Interviewer: The target is stage II sporulation protein AA (anti-sigma F factor antagonist) from Clostridiaceae: MNYIIQEKQLTFYLAQNPTATNVNTFLQYMYQVLDSKELINEVIIDFDEVQYVDSTGITFLIGLYRHLARGDRKMRITNAKKEIMDLFEIVNLTELFQVNK

The starting antibody Fv, with heavy (HC) and light (LC) chains each numbered sequentially, is: VH: EVQLQESGPSLVKPSQTLSLTCSVTGDPTTSRLWSWIRKFPGNKLEYMGYILSSGRTYYHPSLKSRISITRDTSKNQYYLQLNSVTTEDTATYYCARGLPEYWGQGTSVTVSS VL: DIVLTQSPATLSVTPGDSVSLSCRASQSVNILLHWYQQKSHESPRLLIKYMSILESGIPSRFSGSGSGTDFTLSINSVETEDFGMYFCQQASIGQFTFGGGTKLEIK

Computed backbone of the complex, before any changes:
Amino acid sequence: MNYIIQEKQLTFYLAQNPTATNVNTFLQYMYQVLDSKELINEVIIDFDEVQYVDSTGITFLIGLYRHLARGDRKMRITNAKKEIMDLFEIVNLTELFQVNK
Amino acid sequence: EVQLQESGPSLVKPSQTLSLTCSVTGDPTTSRLWSWIRKFPGNKLEYMGYILSSGRTYYHPSLKSRISITRDTSKNQYYLQLNSVTTEDTATYYCARGLPEYWGQGTSVTVSS
Amino acid sequence: DIVLTQSPATLSVTPGDSVSLSCRASQSVNILLHWYQQKSHESPRLLIKYMSILESGIPSRFSGSGSGTDFTLSINSVETEDFGMYFCQQASIGQFTFGGGTKLEIK
């Protein structure tokens, strides 16, 4: 997973689907990167390569949102495919953070 | 503030079509998932179906052959049609948004001869 | 289909008691479980979302906990306005269902 920092904004690029097999590794890496970057106030997660999200992937996104919100950091998702957008709406994640905005 | 209001007939004869309207203020019907939920006598809730911001719909499998959910974005309304009703369709009908976190006040519908 | 079984069907308490309401899913719904309150002649009101997140404006005496099949709504020191019906709802991907409800009533 690659990241880019622009000013106070950090973008993570997911290279794999967020599923039970990899979300703990994603979280551990994201937290390690963010803990060393105190000036970041917005985190973007790029979904361009994501084709599928399971229920563990949904829990990962909610957990990440809650963690970032405790530190007054915003979260949003970019480049999610239409099927992923529908899923986020069905589970009402678009109420918590912006998707494709 | 988001507000939802159900409207339609309170009495429908068996074999007819039940048609209900949800009028929405404070949020466009294209912004979220919008649903129909009903409560039977005896306090049993059933999630009937929903319409996504894209217009895609989902229907409970037991209702799939006779339910339709549609919307009119110019009026900011969405609709329930339930065909071929029986007395078992007697319930309070709610329109709702999201989880749902916003509910209409509910409309009582009796199916009787 | 995912069946949600709520117990007890009725719970009689005195204001000030602390109570727990159970919801059991026939298969895992992960954290995609929500809790609602419905008082007589009112619409349902969202209390807890995603198993444990308190909805804005809900008193802190309400809390939710659980695992993928066993869920608990807790009310610490029941107040008179808390009496009514309580429903769990699962929102597992592709399907939404409600539990049968628990009636919380004054003893």
């Amino acid at each position: 997973m690659n990241y880019i920092i622009q000013e106070k904004q950090l973008t993570f690029y997911l290279a794999q689907n967020p599923t039970a097999t990899n979300v703990n590794t994603f979280l551990q890496y994201m937290y390690q990167v963010l803990d060393s970057k105190e000036l970041i106030n917005e985190v973007i997660i790029d979904f361009d390569e994501v084709q599928y999200v399971d229920s563990t992937g949904i829990t990962f996104l909610i957990g990440l949102y809650r963690h970032l919100a405790r530190g007054d950091r915003k979260m949003r998702i970019t480049n999610a495919k239409k099927e992923i957008m529908d899923l986020f709406e069905i589970v009402n994640l678009t109420e918590l953070f912006q998707v494709n905005k | 503030e988001v507000q939802l209001q159900e409207s339609g007939p309170s009495l429908v004869k068996p074999s007819q079509t039940l048609s209900l309207t949800c009028s929405v203020t404070g949020d466009p019907t294209t912004s979220r998932l919008w649903s129909w939920i009903r409560k039977f006598p005896g306090n049993k809730l059933e999630y009937m179906g929903y319409i996504l911001s894209s217009g895609r719909t989902y229907y409970h499998p037991s209702l799939k052959s006779r339910i339709s959910i549609t919307r009119d974005t110019s009026k900011n309304q969405y609709y329930l049609q339930l065909n071929s009703v029986t007395t078992e369709d007697t319930a309070t009908y709610y329109c709702a948004r999201g989880l749902p976190e916003y509910w209409g006040q509910g409309t009582s519908v009796t199916v009787s001869s | 289909d995912i069946v949600l079984t709520q117990s007890p069907a009725t719970l009689s308490v005195t204001p000030g008691d602390s109570v727990s309401l159970s919801c059991r899913a026939s298969q895992s719904v992960n954290i995609l479980l929500h809790w609602y309150q419905q008082k007589s002649h009112e619409s349902p009101r969202l209390l807890i979302k995603y198993m444990s997140i308190l909805e804005s404006g809900i008193p802190s005496r309400f809390s939710g906990s659980g695992s993928g099949t066993d869920f608990t709504l807790s009310i610490n020191s029941v107040e008179t306005e808390d009496f009514g019906m309580y429903f769990c709802q699962q929102a597992s991907i592709g399907q939404f269902t409600f539990g049968g409800g628990t009636k919380l009533e004054i003893k």

Designer: All structures here, and all verdicts on whether binding rises, falls or holds, are computed rather than measured.

Interviewer: What happens in the first step, HC L99A with LC Y50D/A91K?

Designer: Computed binding goes down. HC L99 rests against target N92, which alanine hardly reaches. LC Y50 lies against target I62 and hydrogen-bonds to the backbone of V91 and N92, and aspartate does neither. LC K91 brings a charge near target I90 and V91 without finding a partner. Any of the three could contribute, and the starting design remains the baseline.

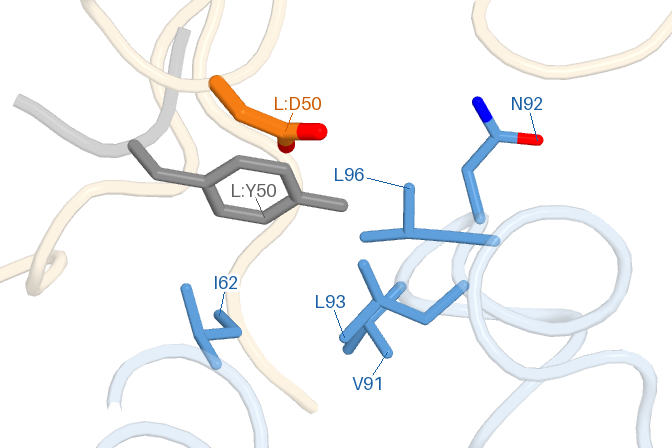
LC Y50D near target I62, V91, N92, L93 and L96, with the old side chain gray, the new one orange and target residues blue. In every panel, a dashed line is a polar contact in that particular model; the text follows the consensus of the predictions, so the two can differ.

Interviewer: What about LC S52D, in CDR-L2?

Designer: Predicted binding is about the same. The serine only grazes target R66, while aspartate forms a salt bridge with it. The attraction may just repay the cost of drawing both charges out of water. The substitution is not kept.

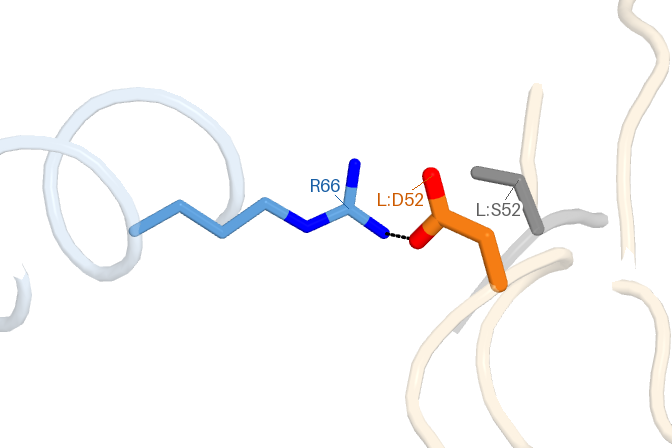
LC S52D beside target R66.

Interviewer: And LC Y50D by itself?

Designer: It comes out behind in the prediction. The ring's contact with target I62 and its hydrogen bonds to the V91 and N92 backbone disappear, leaving aspartate with no lasting partner. Elsewhere, HC R32 and HC R97 lose their salt bridges to target E95, although HC S54 gains a hydrogen bond to target D86. A short, charged side chain seems a poor replacement for one that offers both a nonpolar face and a hydrogen bond donor. Tyrosine stays.

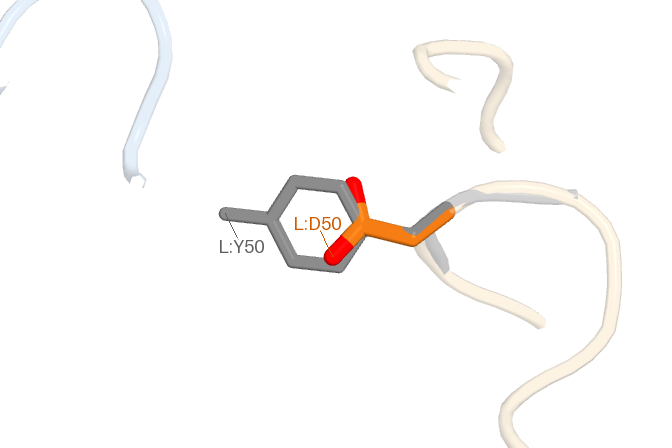
LC Y50D, with the old binder laid onto the new pose.

Interviewer: How does LC I31L/L32Y/F96L fare?

Designer: It is far less likely to bind, by the model, and is dropped. In the baseline, LC I31 fits against target T59 and I62, LC L32 skims target I58 and V91, and LC F96 meets target I90. The variant cannot be placed reliably, so its contacts are unknown. Crowding by the new tyrosine and loss of the phenylalanine ring are both possible causes.

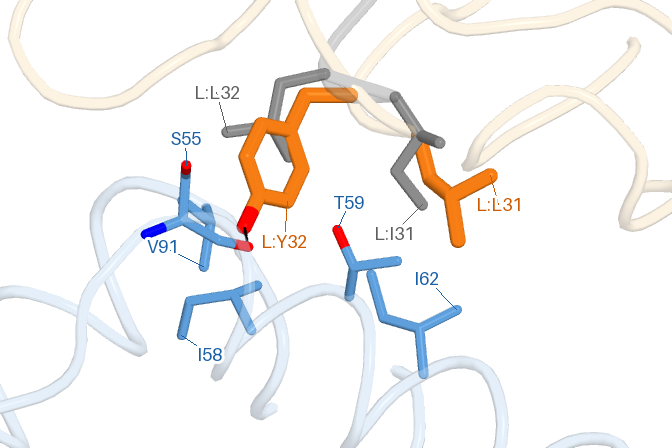
LC I31L/L32Y with target S55, I58, T59, I62 and V91.

Interviewer: What does HC L33K do in CDR-H1?

Designer: It is predicted to improve binding and becomes the baseline. Leucine leans on target E89 and I90, with a backbone hydrogen bond to E89. Lysine instead hydrogen-bonds to target N92 and the backbone of I90. Its long chain ends in an amino group, which probably suits the oxygen atoms where the target's helix gives way to a loop. HC L99 also gains contact with target E95, and LC K49 with target L96.

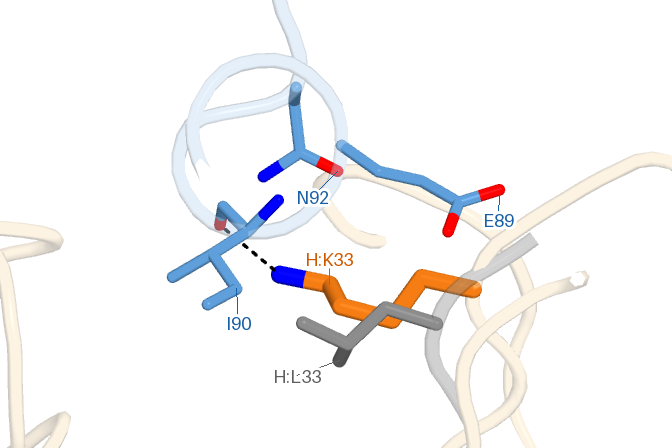
HC L33K with target E89, I90 and N92.

Interviewer: Where does HC L52I/G98Y with LC N30Y land?

Designer: Far behind in the prediction, so the baseline holds. HC L52 normally lies across target D86, E89 and I90, HC G98 sits at the edge of target N92 and E95, and LC N30 hydrogen-bonds to target T59. No dependable arrangement emerges for the variant. The added rings may not fit, but their effects cannot be separated from the isoleucine's.

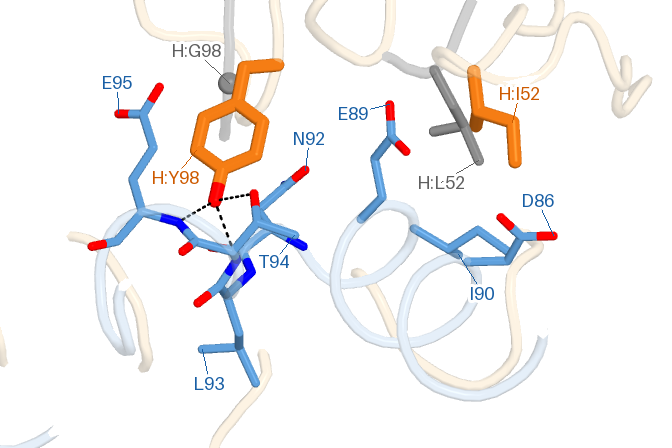
HC L52I/G98Y near target D86, E89, I90, N92 and E95.

Interviewer: And HC L52W/S53Y with LC Y50N?

Designer: That is expected to hurt severely and is not kept. It alters HC L52's packing on the target helix, HC S53's hydrogen bonding to target E89, and LC Y50's hold on target I62, V91, N92 and L96. The new complex is too uncertain to read, though disturbing both chains' contacts at once plausibly explains the drop.

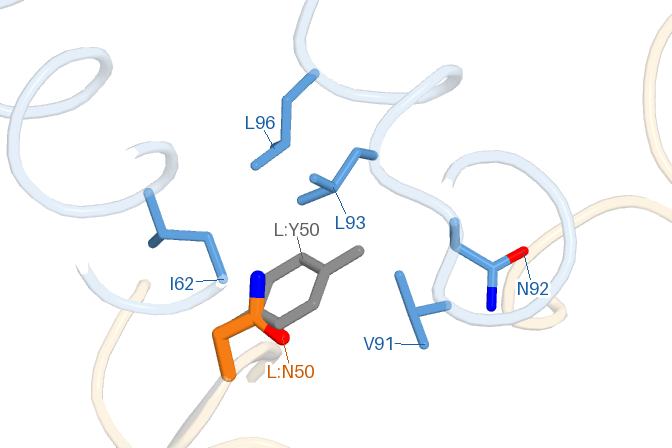
LC Y50N laid onto the earlier design's pose, with target I62, V91, N92, L93 and L96.

Interviewer: What follows from HC S31Y/K33N with LC N30T?

Designer: Computed binding goes down, and the baseline stays. HC N33 lacks the lysine's hydrogen bonds to target I90 and N92. HC Y31 merely brushes target K101, much as serine brushes E89. LC T30 gives up a hydrogen bond to target T59 for contact with S55. The lost hydrogen bonds are a likely cost, though no substitution is isolated.

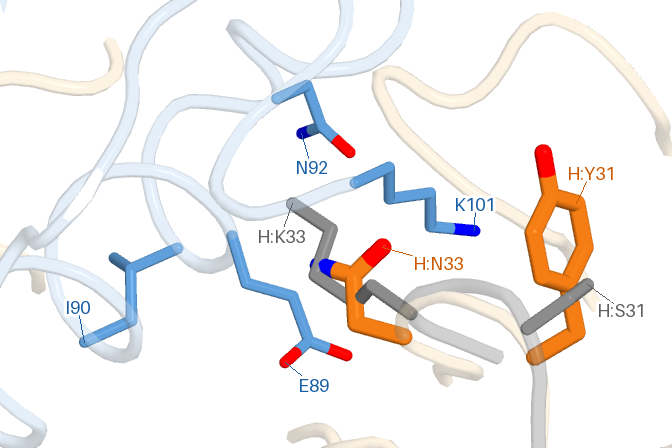
HC S31Y/K33N with target E89, I90, N92 and K101.

Interviewer: How about HC S31N/G98K with LC S52Y?

Designer: The combination is predicted to impair binding and is set aside. HC K98 forms a salt bridge to target E95 that glycine cannot, but neighboring HC R97 loses its own. LC Y52 replaces a hydrogen bond to target R66 with packing, while LC I53 loses its contact there. HC N31 stays marginal, and LC N30 lets go of target T59. The new contacts appear to displace existing ones.

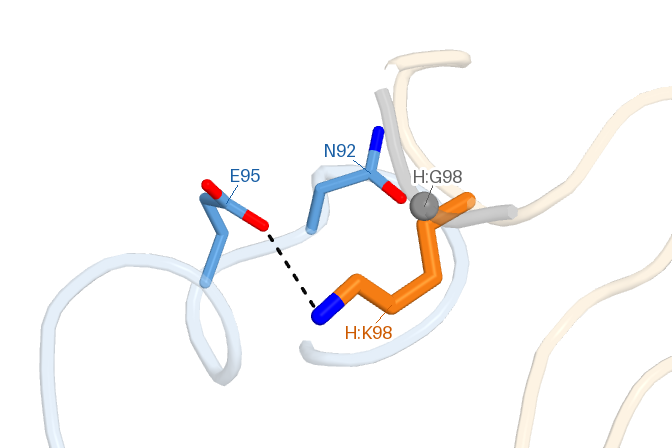
HC G98K beside target N92 and E95.

Interviewer: What is the effect of HC S54R, in CDR-H2?

Designer: The prediction is essentially level. Serine scarcely reaches target D86, whereas arginine makes a salt bridge with it and lies along target K82. However, HC R56 loses its bridge to that aspartate, and the new arginine sits close to the lysine's positive charge. Gains and costs seem to cancel, and the baseline is unchanged.

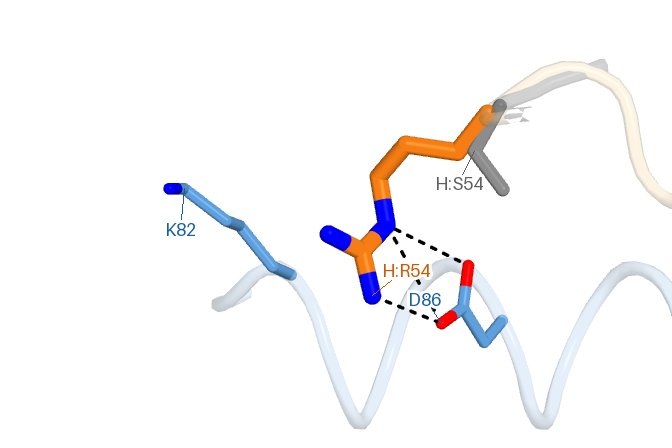
HC S54R with target K82 and D86.

Interviewer: And HC L52D/G98V with LC I53M?

Designer: Computed binding falls steeply, so none is carried forward. The model finds no trustworthy placement. In the baseline geometry, HC D52 would put a negative charge beside target D86 and E89, where leucine packs, so repulsion is a reasonable suspicion. HC V98 also adds bulk near target N92 and E95, and LC M53 replaces an isoleucine that rests on target R66.

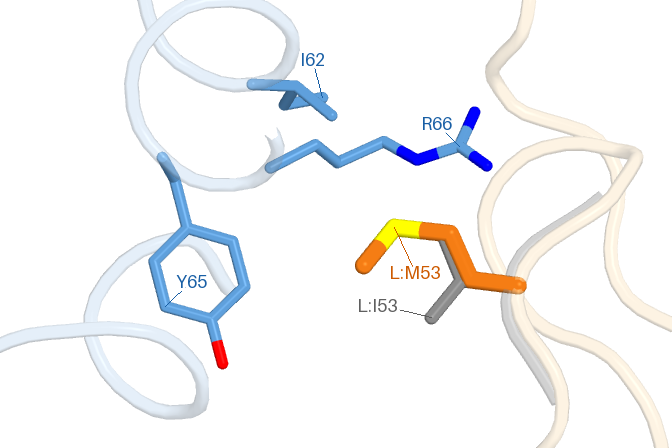
LC I53M laid onto the earlier design's pose, with target I62, Y65 and R66.

Interviewer: How does HC K33N/E101N with LC I31V compare?

Designer: It roughly ties in the prediction and is not adopted. This time HC N33 keeps a hydrogen bond to target N92 and makes a backbone one to E89. HC N101 turns a like-charge approach to target E95 into a hydrogen bond, and LC V31 preserves the packing on target T59 and I62. These may offset losing the lysine's bond to target I90 and LC N30's bond to target T59.

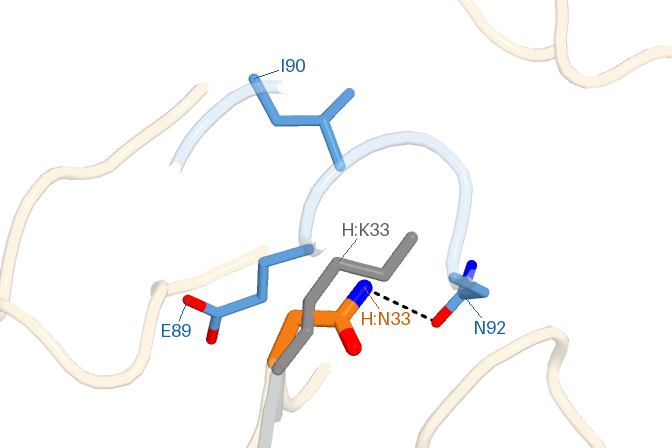
HC K33N with target E89, I90 and N92.

Interviewer: What does LC S52D do on the baseline that carries HC K33?

Designer: Computed binding again holds steady. Here serine already hydrogen-bonds to target R66, so aspartate's salt bridge exchanges one polar contact for another, apparently of similar worth. Serine stays.

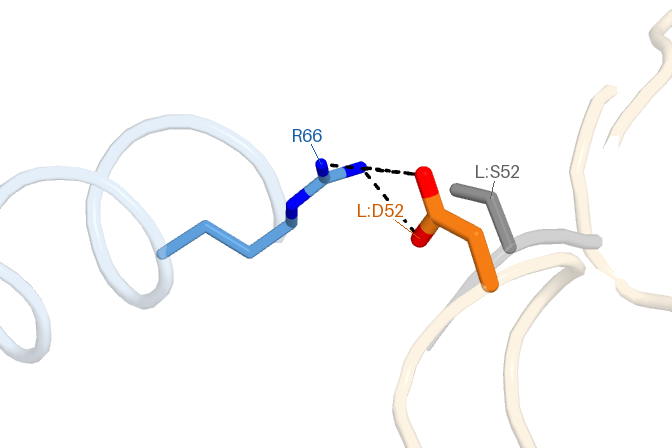
LC S52D next to target R66.

Interviewer: What about HC S54R/Y58G/P100L?

Designer: It comes out ahead in the prediction and becomes the baseline. HC R54 again meets target K82 and bridges to D86, and HC R56 now packs against that aspartate. HC G58 gives up the tyrosine's contact with target I90, HC position 100 has no stable target contact before or after, and HC R97 loses its bridge to target E95. Since HC S54R alone is neutral, one or both companions probably matter, but the contacts do not show how.

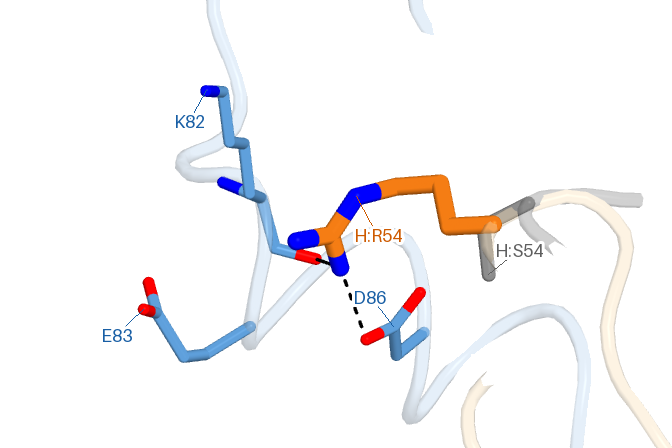
HC S54R with target K82, E83 and D86.

Interviewer: And HC R32H with LC A91G/I93S?

Designer: Computed binding goes up, and all three join the baseline. HC H32 surrenders the arginine's salt bridge to target E95, LC S93 loses the isoleucine's contact with target I58, and LC G91, like alanine, only skims target V91. Meanwhile LC L32 gains packing on target L93, and HC E101 no longer sits close to the like charge of target E95. Smaller side chains may let the interface settle better, though the credit belongs to the group.

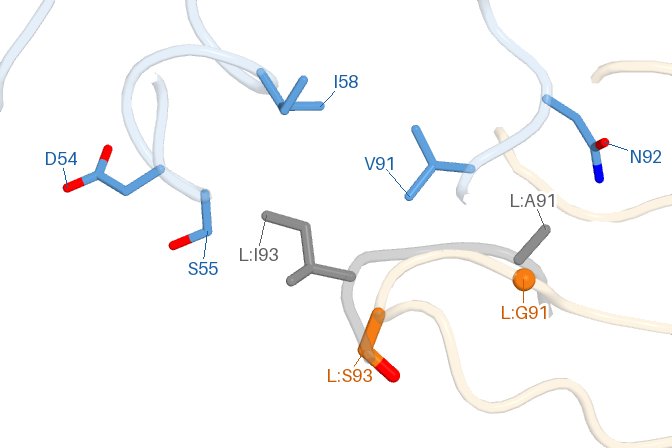
LC A91G/I93S with target D54, S55, I58, V91 and N92.

Interviewer: What happens with HC S53V and LC L32E/Y50W?

Designer: The variant is much less likely to bind, by the model, and is discarded. HC V53 keeps the backbone hydrogen bond to target E89 but lacks serine's hydroxyl bond. LC E32 puts a charge where leucine meets the nonpolar target I62 and L93, and loses that packing. LC W50 covers target N92, L93 and L96 without tyrosine's hydrogen bond to the N92 backbone. Each loss could contribute.

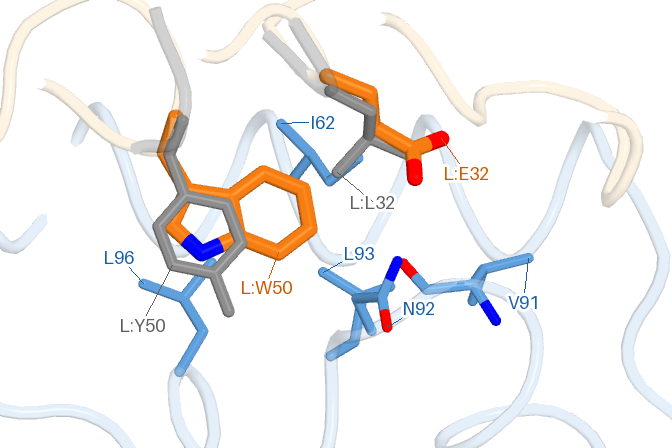
LC L32E/Y50W with target I62, V91, N92, L93 and L96.

Interviewer: Which design is best overall?

Designer: The one carrying HC R32H/L33K/S54R/Y58G/P100L and LC A91G/I93S. It comes out far ahead of the start in the prediction, with a confidently modelled interface. Its sequence is: VH: EVQLQESGPSLVKPSQTLSLTCSVTGDPTTSHKWSWIRKFPGNKLEYMGYILSRGRTGYHPSLKSRISITRDTSKNQYYLQLNSVTTEDTATYYCARGLLEYWGQGTSVTVSS VL: DIVLTQSPATLSVTPGDSVSLSCRASQSVNILLHWYQQKSHESPRLLIKYMSILESGIPSRFSGSGSGTDFTLSINSVETEDFGMYFCQQGSSGQFTFGGGTKLEIK

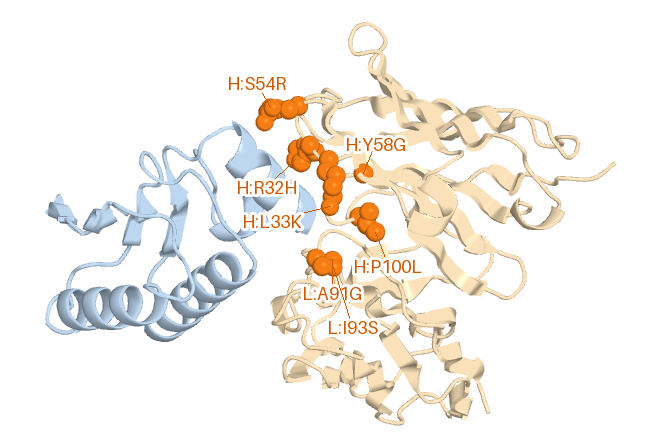
The whole final complex, with the target pale blue, the binder pale orange and side chains that differ from the start as orange spheres.

Interviewer: So what does this target want from a binder?

Designer: The predictions favor hydrogen bond donors along target E89 to N92, surrounded by nonpolar packing. Lysine at HC 33 is the only substitution predicted to help by itself, although asparagine is tolerated in a combination that retains the bond to target N92. HC S53 offers a small hydroxyl to target E89, and LC Y50 bonds to the target's N92 backbone while its ring meets L96.

For packing, the favored design keeps the aromatic HC Y50 and LC F96 and the aliphatic HC L52 around target I90, with LC I31 and LC L32 against target I62. It pairs HC R54 with target D86 and has small residues at HC 58, LC 91 and LC 93, choices supported only in combination.

The predictions argue against aspartate at LC 50 and, less directly, against acids or larger rings at HC 52 and LC 32, or removing the hydroxyl at HC 53. An added salt bridge to target R66 or D86 is not, on its own, expected to improve binding.